Scientist: Our target is a polymerase nucleotidyl transferase domain-containing protein from the PVC group, and the site spans helices, strands and loops.

The target sequence: MACEQAAAVYGESAMRLEELKKHTKRLCEEQHVRRLDLFGSRARHDARKGSDYDFVAEFEQLAPEEFGRYYFDLLHGLEDMLHAPVDLLTYEGIRKPALRENIERQRVKIYERQD

The starting nanobody: QVQLQESGGGLVQAGGSLRLSCAKSGRTSDIIITGWFRQAPGKEREFVAAIIYESDYTNYADSVKGRFTILRDKGMNTAYLQMNSLEPEDTAVYYCAAFLEPDDEPGRNNFWGQGTQVTVSS

The two are predicted to dock like this:
Amino acid sequence: MACEQAAAVYGESAMRLEELKKHTKRLCEEQHVRRLDLFGSRARHDARKGSDYDFVAEFEQLAPEEFGRYYFDLLHGLEDMLHAPVDLLTYEGIRKPALRENIERQRVKIYERQD
Amino acid sequence: QVQLQESGGGLVQAGGSLRLSCAKSGRTSDIIITGWFRQAPGKEREFVAAIIYESDYTNYADSVKGRFTILRDKGMNTAYLQMNSLEPEDTAVYYCAAFLEPDDEPGRNNFWGQGTQVTVSS
Repeated sequence: MACEQAAAVYGESAMRLEELKKHTKRLCEEQHVRRLDLFGSRARHDARKGSDYDFVAEFEQLAPEEFGRYYFDLLHGLEDMLHAPVDLLTYEGIRKPALRENIERQRVKIYERQD
Repeated sequence: QVQLQESGGGLVQAGGSLRLSCAKSGRTSDIIITGWFRQAPGKEREFVAAIIYESDYTNYADSVKGRFTILRDKGMNTAYLQMNSLEPEDTAVYYCAAFLEPDDEPGRNNFWGQGTQVTVSS
């Protein structure tokens, strides 16, 4: 991983989003992700230095025994790519309507599988 | 929050067995998935096993199927990785991870331990 590319990703908000989309594409494909959205302070552009990245994902229809593997592999891959803490939710795991509504209001699409 | 502490690593001869433990403390009742990962020197961290607590469904990396078993106690406080028929290629630092049910409050819902070293000699 090149330090220059990491610095460019962190240096500009618009560049960071496009680089984030590019860098997550292969990871999402490998981990059977149907959709990945950014939310929270990074999506609102009011993050402090060191703030977590907040993502919510929808996985392809997986056998129940496969979910844990792909969940943790996606989480680990995002943290490695970003060099920052990641909170990773799933749409199916959100049980409170207020949380879901809040995410939907602010989410920014990062990846969606093209079929 | 939740703290995870791995134990049970060590040096073992090829063909031998080890049992790793992941002791959990804090708000452990919200844990819904526990996983084990490993990282060998010079390699990327890789998935080993996971268990989904509500269903007890398990998943394993192909390289460990039939040799490793993930287990848990009924109280959600401890998970185990039973490792049998160990091979030198299993040498790595093993990490425990947990994912918690999301709630209303801001906060992290995934946690990792510090790791425990497993060394398998010929």

Colleague: None of these binders has been made or assayed; structures and outcomes alike are computed. Numbering is sequential along each chain, not by antibody convention. Each mutant builds on the template, the best design so far.

Scientist: Does Tyr57Arg+Ala97Leu+Gly107Ser improve on the starting nanobody?

Colleague: No, predicted binding declines. In the binder, CDR2's Tyr57 rests against target Pro64 and Glu65, and CDR3's Ala97 against target Phe72. Leucine may crowd that ring, but the mutant cannot be placed reliably.

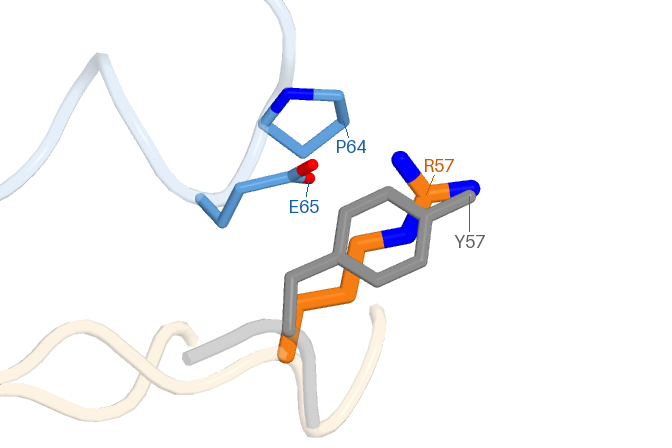
Tyr57Arg beside target Pro64 and Glu65, with the old side chain gray, the new orange and target residues blue. Throughout, dashed lines are the polar contacts of just the one model drawn; the text counts only contacts that most of the models share.

Scientist: Could Glu101Asp+Asp103Glu+Asn109Ser, in CDR3, boost binding?

Colleague: Yes, the predicted boost is large, making this the template. Where Asp103 only grazes the target, the longer Glu103 forms a salt bridge with its Arg95 and hydrogen bonds with its Arg95 and Lys96 backbone. Asp101 keeps a bridge to Arg95, and Ser109 adds a backbone bond to target Asp87. Each mutation may contribute.

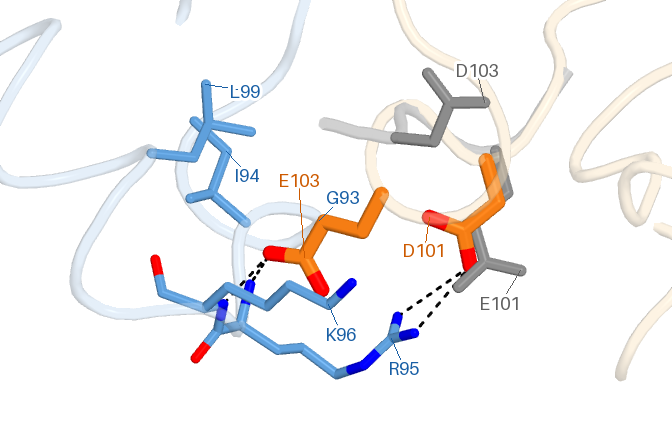
Asp103Glu and Glu101Asp near target Arg95 and Lys96.

Scientist: Could Ile52Met+Glu103Lys weaken the interaction?

Colleague: Yes, severely, the predictions say, and no dependable pose emerges. Lysine probably repels target Arg95 and Lys96, though disturbing Ile52's contact with target Phe67 may also matter.

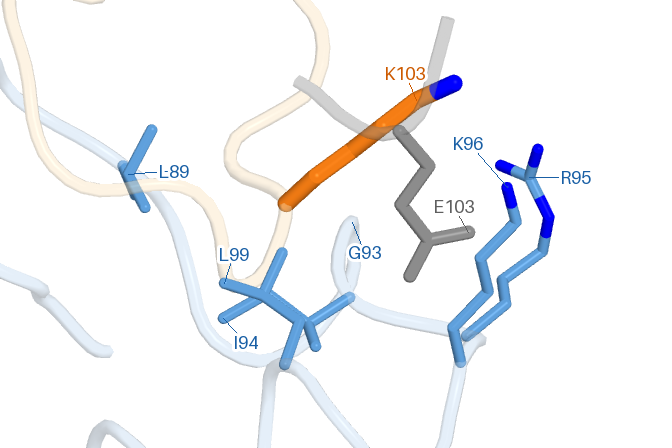
Glu103Lys overlaid on the template's pose, near target Arg95 and Lys96.

Scientist: Is Asp30Ser+Tyr57Ser a downgrade?

Colleague: No, a predicted upgrade, and it carries forward. Ser57 touches target Pro64 and Glu65 as tyrosine does, while CDR1's position 30 still lacks a steady contact. Binder Asn59 regains a hydrogen bond to Glu65's backbone, which may help.

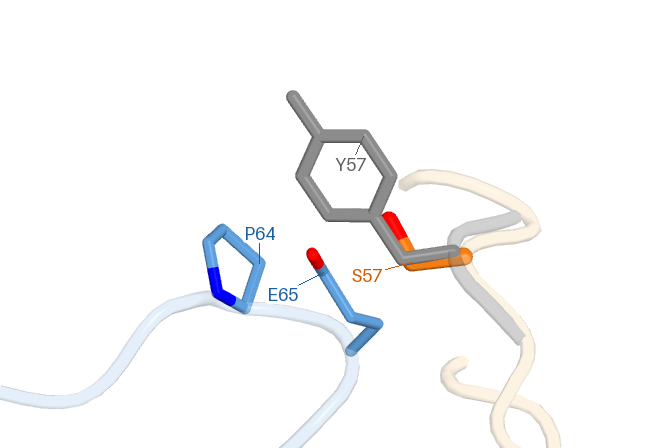
Tyr57Ser beside target Pro64 and Glu65.

Scientist: Describe the affinity change from Phe99Ile+Glu103Asp+Gly107Phe+Asn110Met.

Colleague: Predicted affinity falls steeply, leaving the pose uncertain. Methionine lacks the amide of Asn110, which bonds to the backbone of target Val86 and Leu88, and the shorter Asp103 may not reach target Arg95.

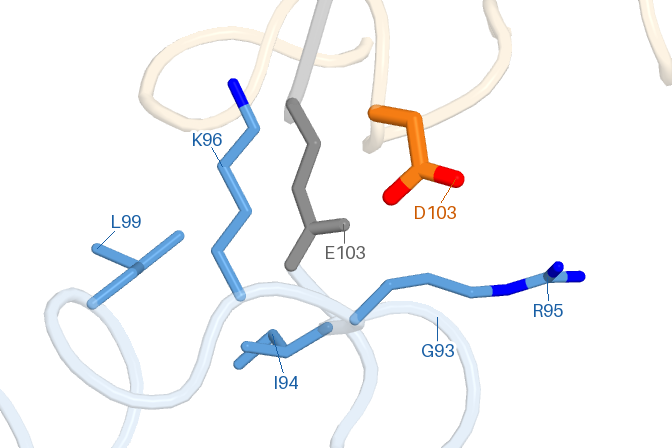
Glu103Asp near target Arg95 and Lys96.

Scientist: Tell me whether Phe99Leu+Asp101Glu+Arg108Tyr affects binding.

Colleague: It isn't predicted to, so the template stays. Leu99 still meets target Tyr71, and either acid at 101 pairs with target Arg95. Tyr108 trades salt bridges to target Asp52 and Glu79 for packing along Asp52 and Pro85 through Asp87, perhaps an even exchange.

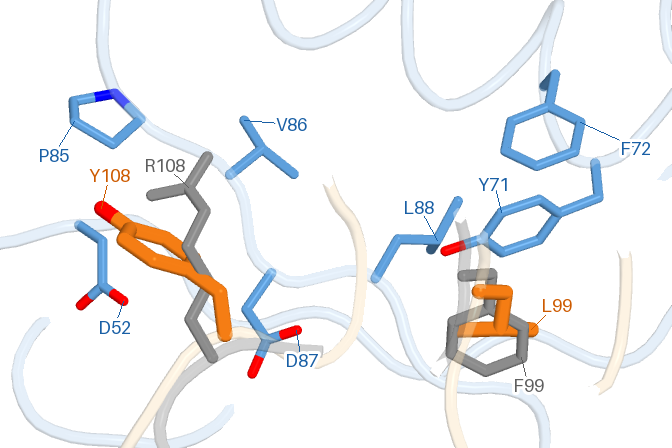
Arg108Tyr and Phe99Leu near target Asp52, Tyr71 and Asp87.

Scientist: Does Ile33Pro+Ser57Gly+Phe99Trp+Asn110Ser bind better than the template?

Colleague: No, modelled binding declines sharply, with no trustworthy placement. Proline may distort CDR1 where Ile33 meets target Phe67, Tyr71 and Phe72; tryptophan may overfill the neighboring space, and serine may fall short of Asn110's partners.

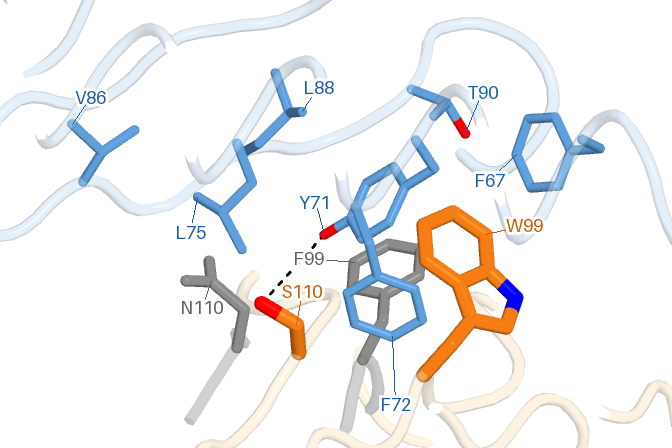
Phe99Trp and Asn110Ser near target Tyr71, Val86 and Leu88.

Scientist: Could Ser57Arg+Asn59Trp+Glu103Ser+Asn110Trp strengthen binding?

Colleague: No, a large reduction is expected. The pose is unresolved, but binder Asn59, Glu103 and Asn110 all hydrogen-bond to target backbone in the template, and replacing them together plausibly removes those anchors.

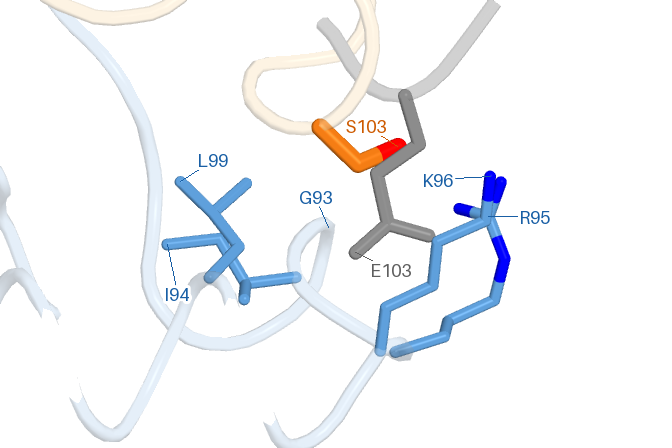
Glu103Ser overlaid on the template's pose, near target Arg95 and Lys96.

Scientist: Could Ile33Met+Asp56Gly+Phe99Lys+Pro102Arg weaken the interaction?

Colleague: Unlikely; predicted binding strengthens, giving a new template. Arg102 keeps proline's contact with target Leu89 and adds salt bridges to target Asp54 and Asp87. Lys99 lies against target Tyr71 and bonds to Leu88's backbone, Met33 retains the aromatic contacts, and position 56 has no steady partner. The new charge pairing is a plausible cause, though not isolated.

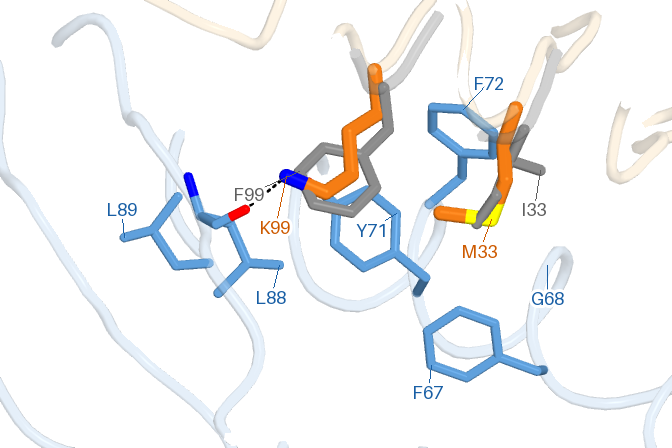
Ile33Met and Phe99Lys near target Phe67, Tyr71, Phe72 and Leu88.

Scientist: Should Ala50Tyr+Asn110Lys count as a downgrade?

Colleague: Yes, a major predicted downgrade. Little Ala50 fits against target Gly68 and Phe72, whereas tyrosine, perhaps too bulky, meets target Arg69 instead. Lys110 holds none of asparagine's contacts steadily.

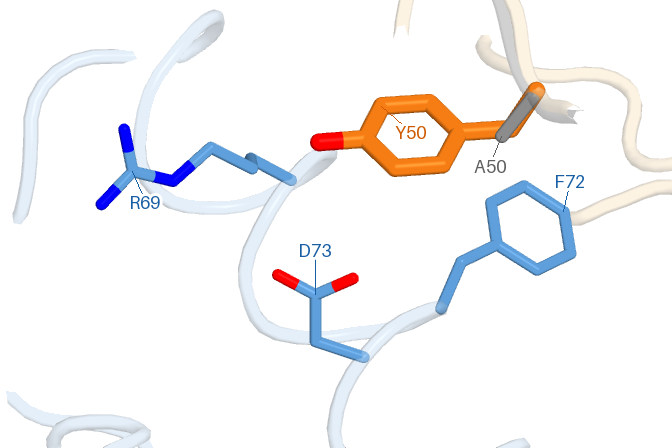
Ala50Tyr near target Arg69 and Phe72, with the old binder overlaid on the new pose.

Scientist: How does affinity change with Thr34Tyr+Gly35Trp+Arg108His+Ser109Lys?

Colleague: Predicted affinity plunges, and no convincing complex forms. Large rings at 34 and 35 may collide with target Phe72. The other mutations endanger Arg108's salt bridge to target Asp52 and Ser109's bonds to target Asp87.

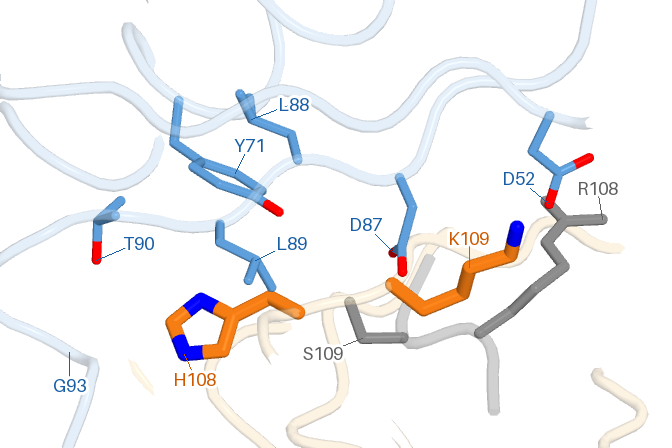
Arg108His and Ser109Lys overlaid on the template's pose, near target Asp52 and Asp87.

Scientist: Does Lys99Thr+Asn110Thr affect binding?

Colleague: It seems to: computed binding weakens greatly. Thr99 only brushes target Tyr71. Thr110 still bonds to that tyrosine, but the links from these positions to target Asp87 and Leu88 vanish, suggesting threonine is too short.

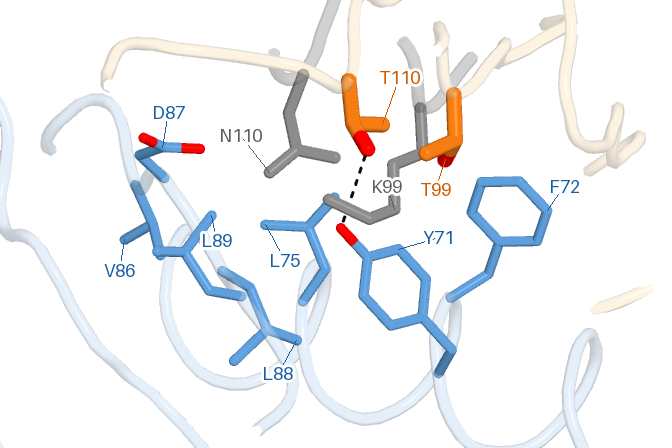
Asn110Thr and Lys99Thr near target Tyr71, Asp87 and Leu88.

Scientist: Does Pro106Asp+Gly107Ser improve on the template?

Colleague: Yes, predicted binding improves, and both mutations are kept. Direct contacts don't explain it: before and after, 106 has no steady partner and 107 skims target Asp87. CDR3 may settle differently, since its Arg102 now reaches target Leu99 and its Glu105 bonds to target Gln106, although its Lys99 and Glu103 lose bonds to target backbone.

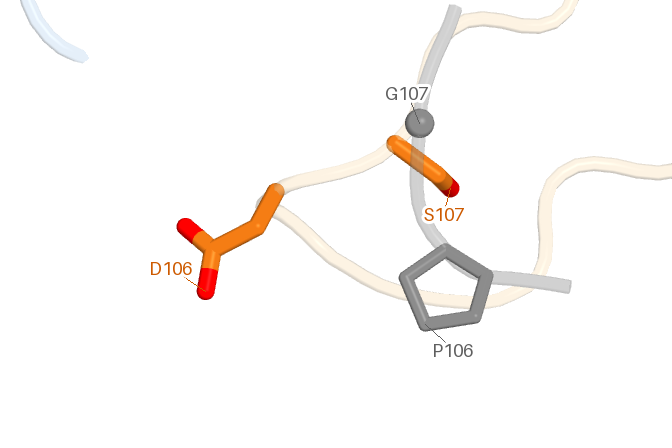
Gly107Ser and Pro106Asp, with no target residue close enough to draw.

Scientist: Could Asp101Gly+Asn110Asp boost binding?

Colleague: No, it is predicted to reduce binding greatly. Asp110 preserves asparagine's hydrogen bonds but puts negative charge beside target Asp87, so repulsion is likely. Gly101 gives up only marginal contacts but may loosen the loop.

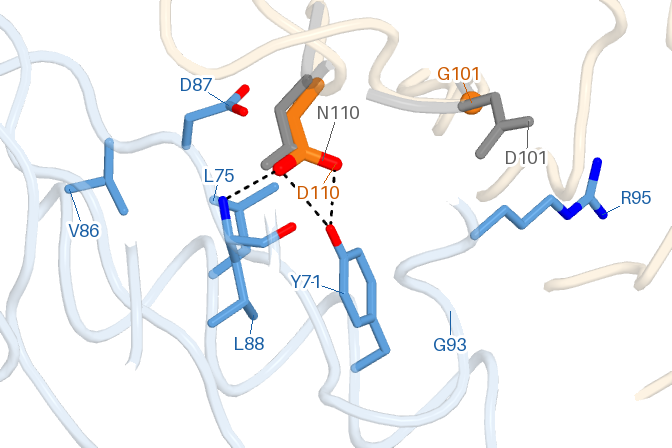
Asn110Asp and Asp101Gly near target Asp87 and Arg95.

Scientist: Might Met33Ala+Arg108Tyr weaken the interaction?

Colleague: Yes, modelled binding weakens. Ala33 keeps target Phe72 but loses Phe67 and Tyr71, while Tyr108 forfeits the bridge to target Asp52. Arg108Tyr also appears in an earlier neutral mutant, so I suspect the lost hydrophobic packing.

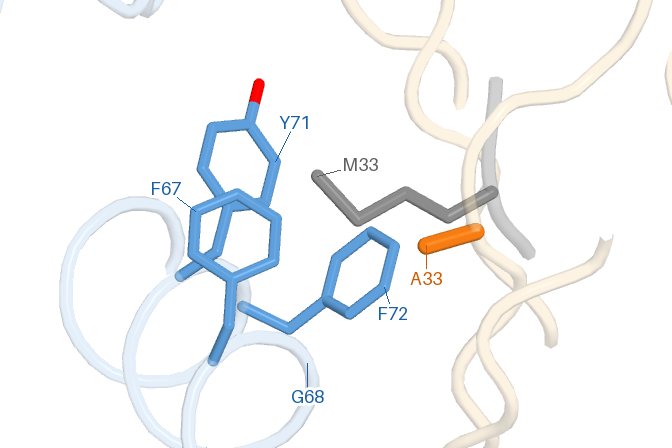
Met33Ala beside target Phe67, Tyr71 and Phe72.

Scientist: Is Ile32Val+Met33Ile+Ser57Tyr+Lys99Leu a step down?

Colleague: Yes, a large one in the predictions, which the contacts hardly explain. Ile33, Tyr57 and Leu99 maintain their packing, and Val32 loses only a glancing touch on target Arg95. Binder Ser109 does drop a hydrogen bond to target Asp87.

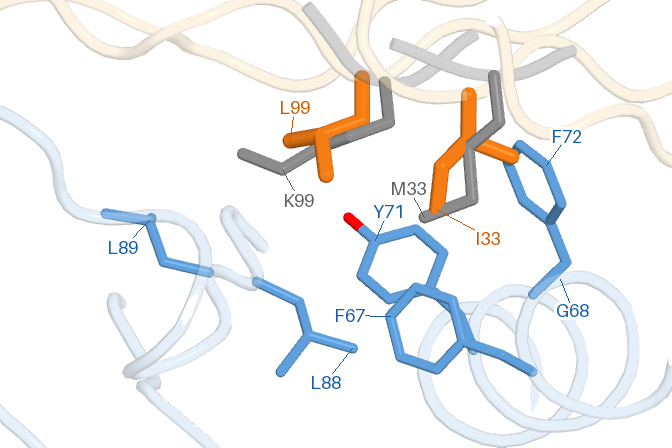
Met33Ile and Lys99Leu near target Phe67, Tyr71 and Phe72.

Scientist: Describe what Ile52Asn+Ser57Tyr+Lys99Arg does to affinity.

Colleague: Predicted affinity holds steady, so the template stands. Asn52 largely releases target Phe67, while Tyr57 adds target Pro64, and Arg99 keeps target Tyr71 and bonds to Thr90. These changes may cancel.

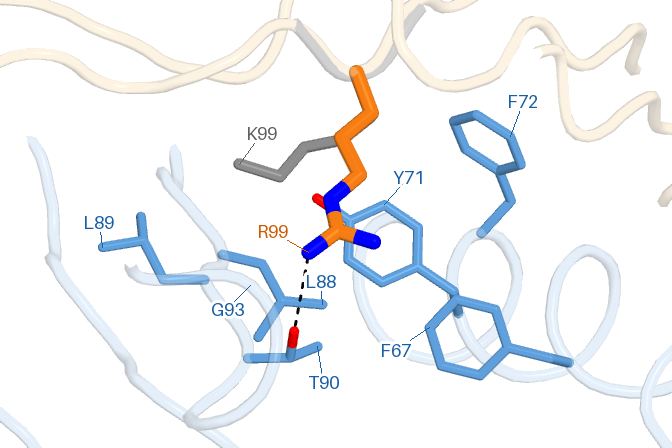
Lys99Arg near target Tyr71 and Thr90.

Scientist: Which design is best overall?

Colleague: The one carrying Asp30Ser+Ile33Met+Asp56Gly+Tyr57Ser+Phe99Lys+Glu101Asp+Pro102Arg+Asp103Glu+Pro106Asp+Gly107Ser+Asn109Ser. Its predicted binding is far better than the start's, with a confidently modelled interface.

Its sequence: QVQLQESGGGLVQAGGSLRLSCAKSGRTSSIIMTGWFRQAPGKEREFVAAIIYESGSTNYADSVKGRFTILRDKGMNTAYLQMNSLEPEDTAVYYCAAKLDREDEDSRSNFWGQGTQVTVSS

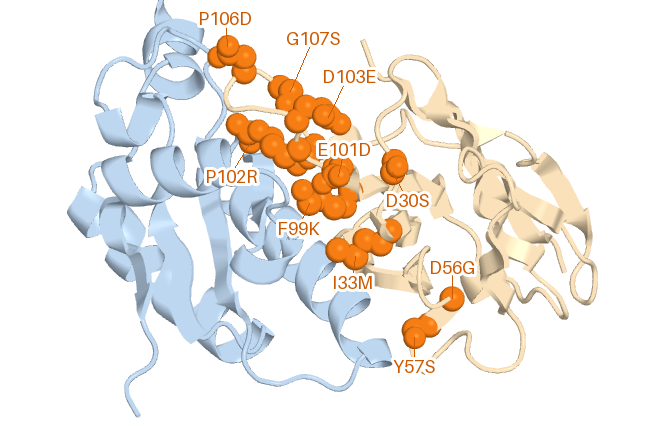
The final complex, target pale blue and binder pale orange, with side chains that differ from the start as orange spheres.

Scientist: What does this target want from a binder?

Colleague: The predictions favor hydrophobic cover for target Phe67, Tyr71 and Phe72, supplied by binder Met33, Phe37, Ile52 and the small Ala50 and Ala97, with a long lysine or arginine at 99.

They also favor matched charges along CDR3: Arg102 for target Asp54 and Asp87, Glu103 for the target's Arg95 and Lys96 region, and, less strictly, Arg108 for target Asp52. Neutral, polar Ser109 and Asn110 fasten the binder to the target strand at Asp87 and Leu88.

They disfavor bulk at binder positions 35, 50 and 97, short side chains at 33, 99 and 103, and positive charge at 103. Those lessons come from combined mutations, so individual blame is inferred. The most consistent advice is to keep Asn110, since every mutant replacing it is predicted to bind far worse.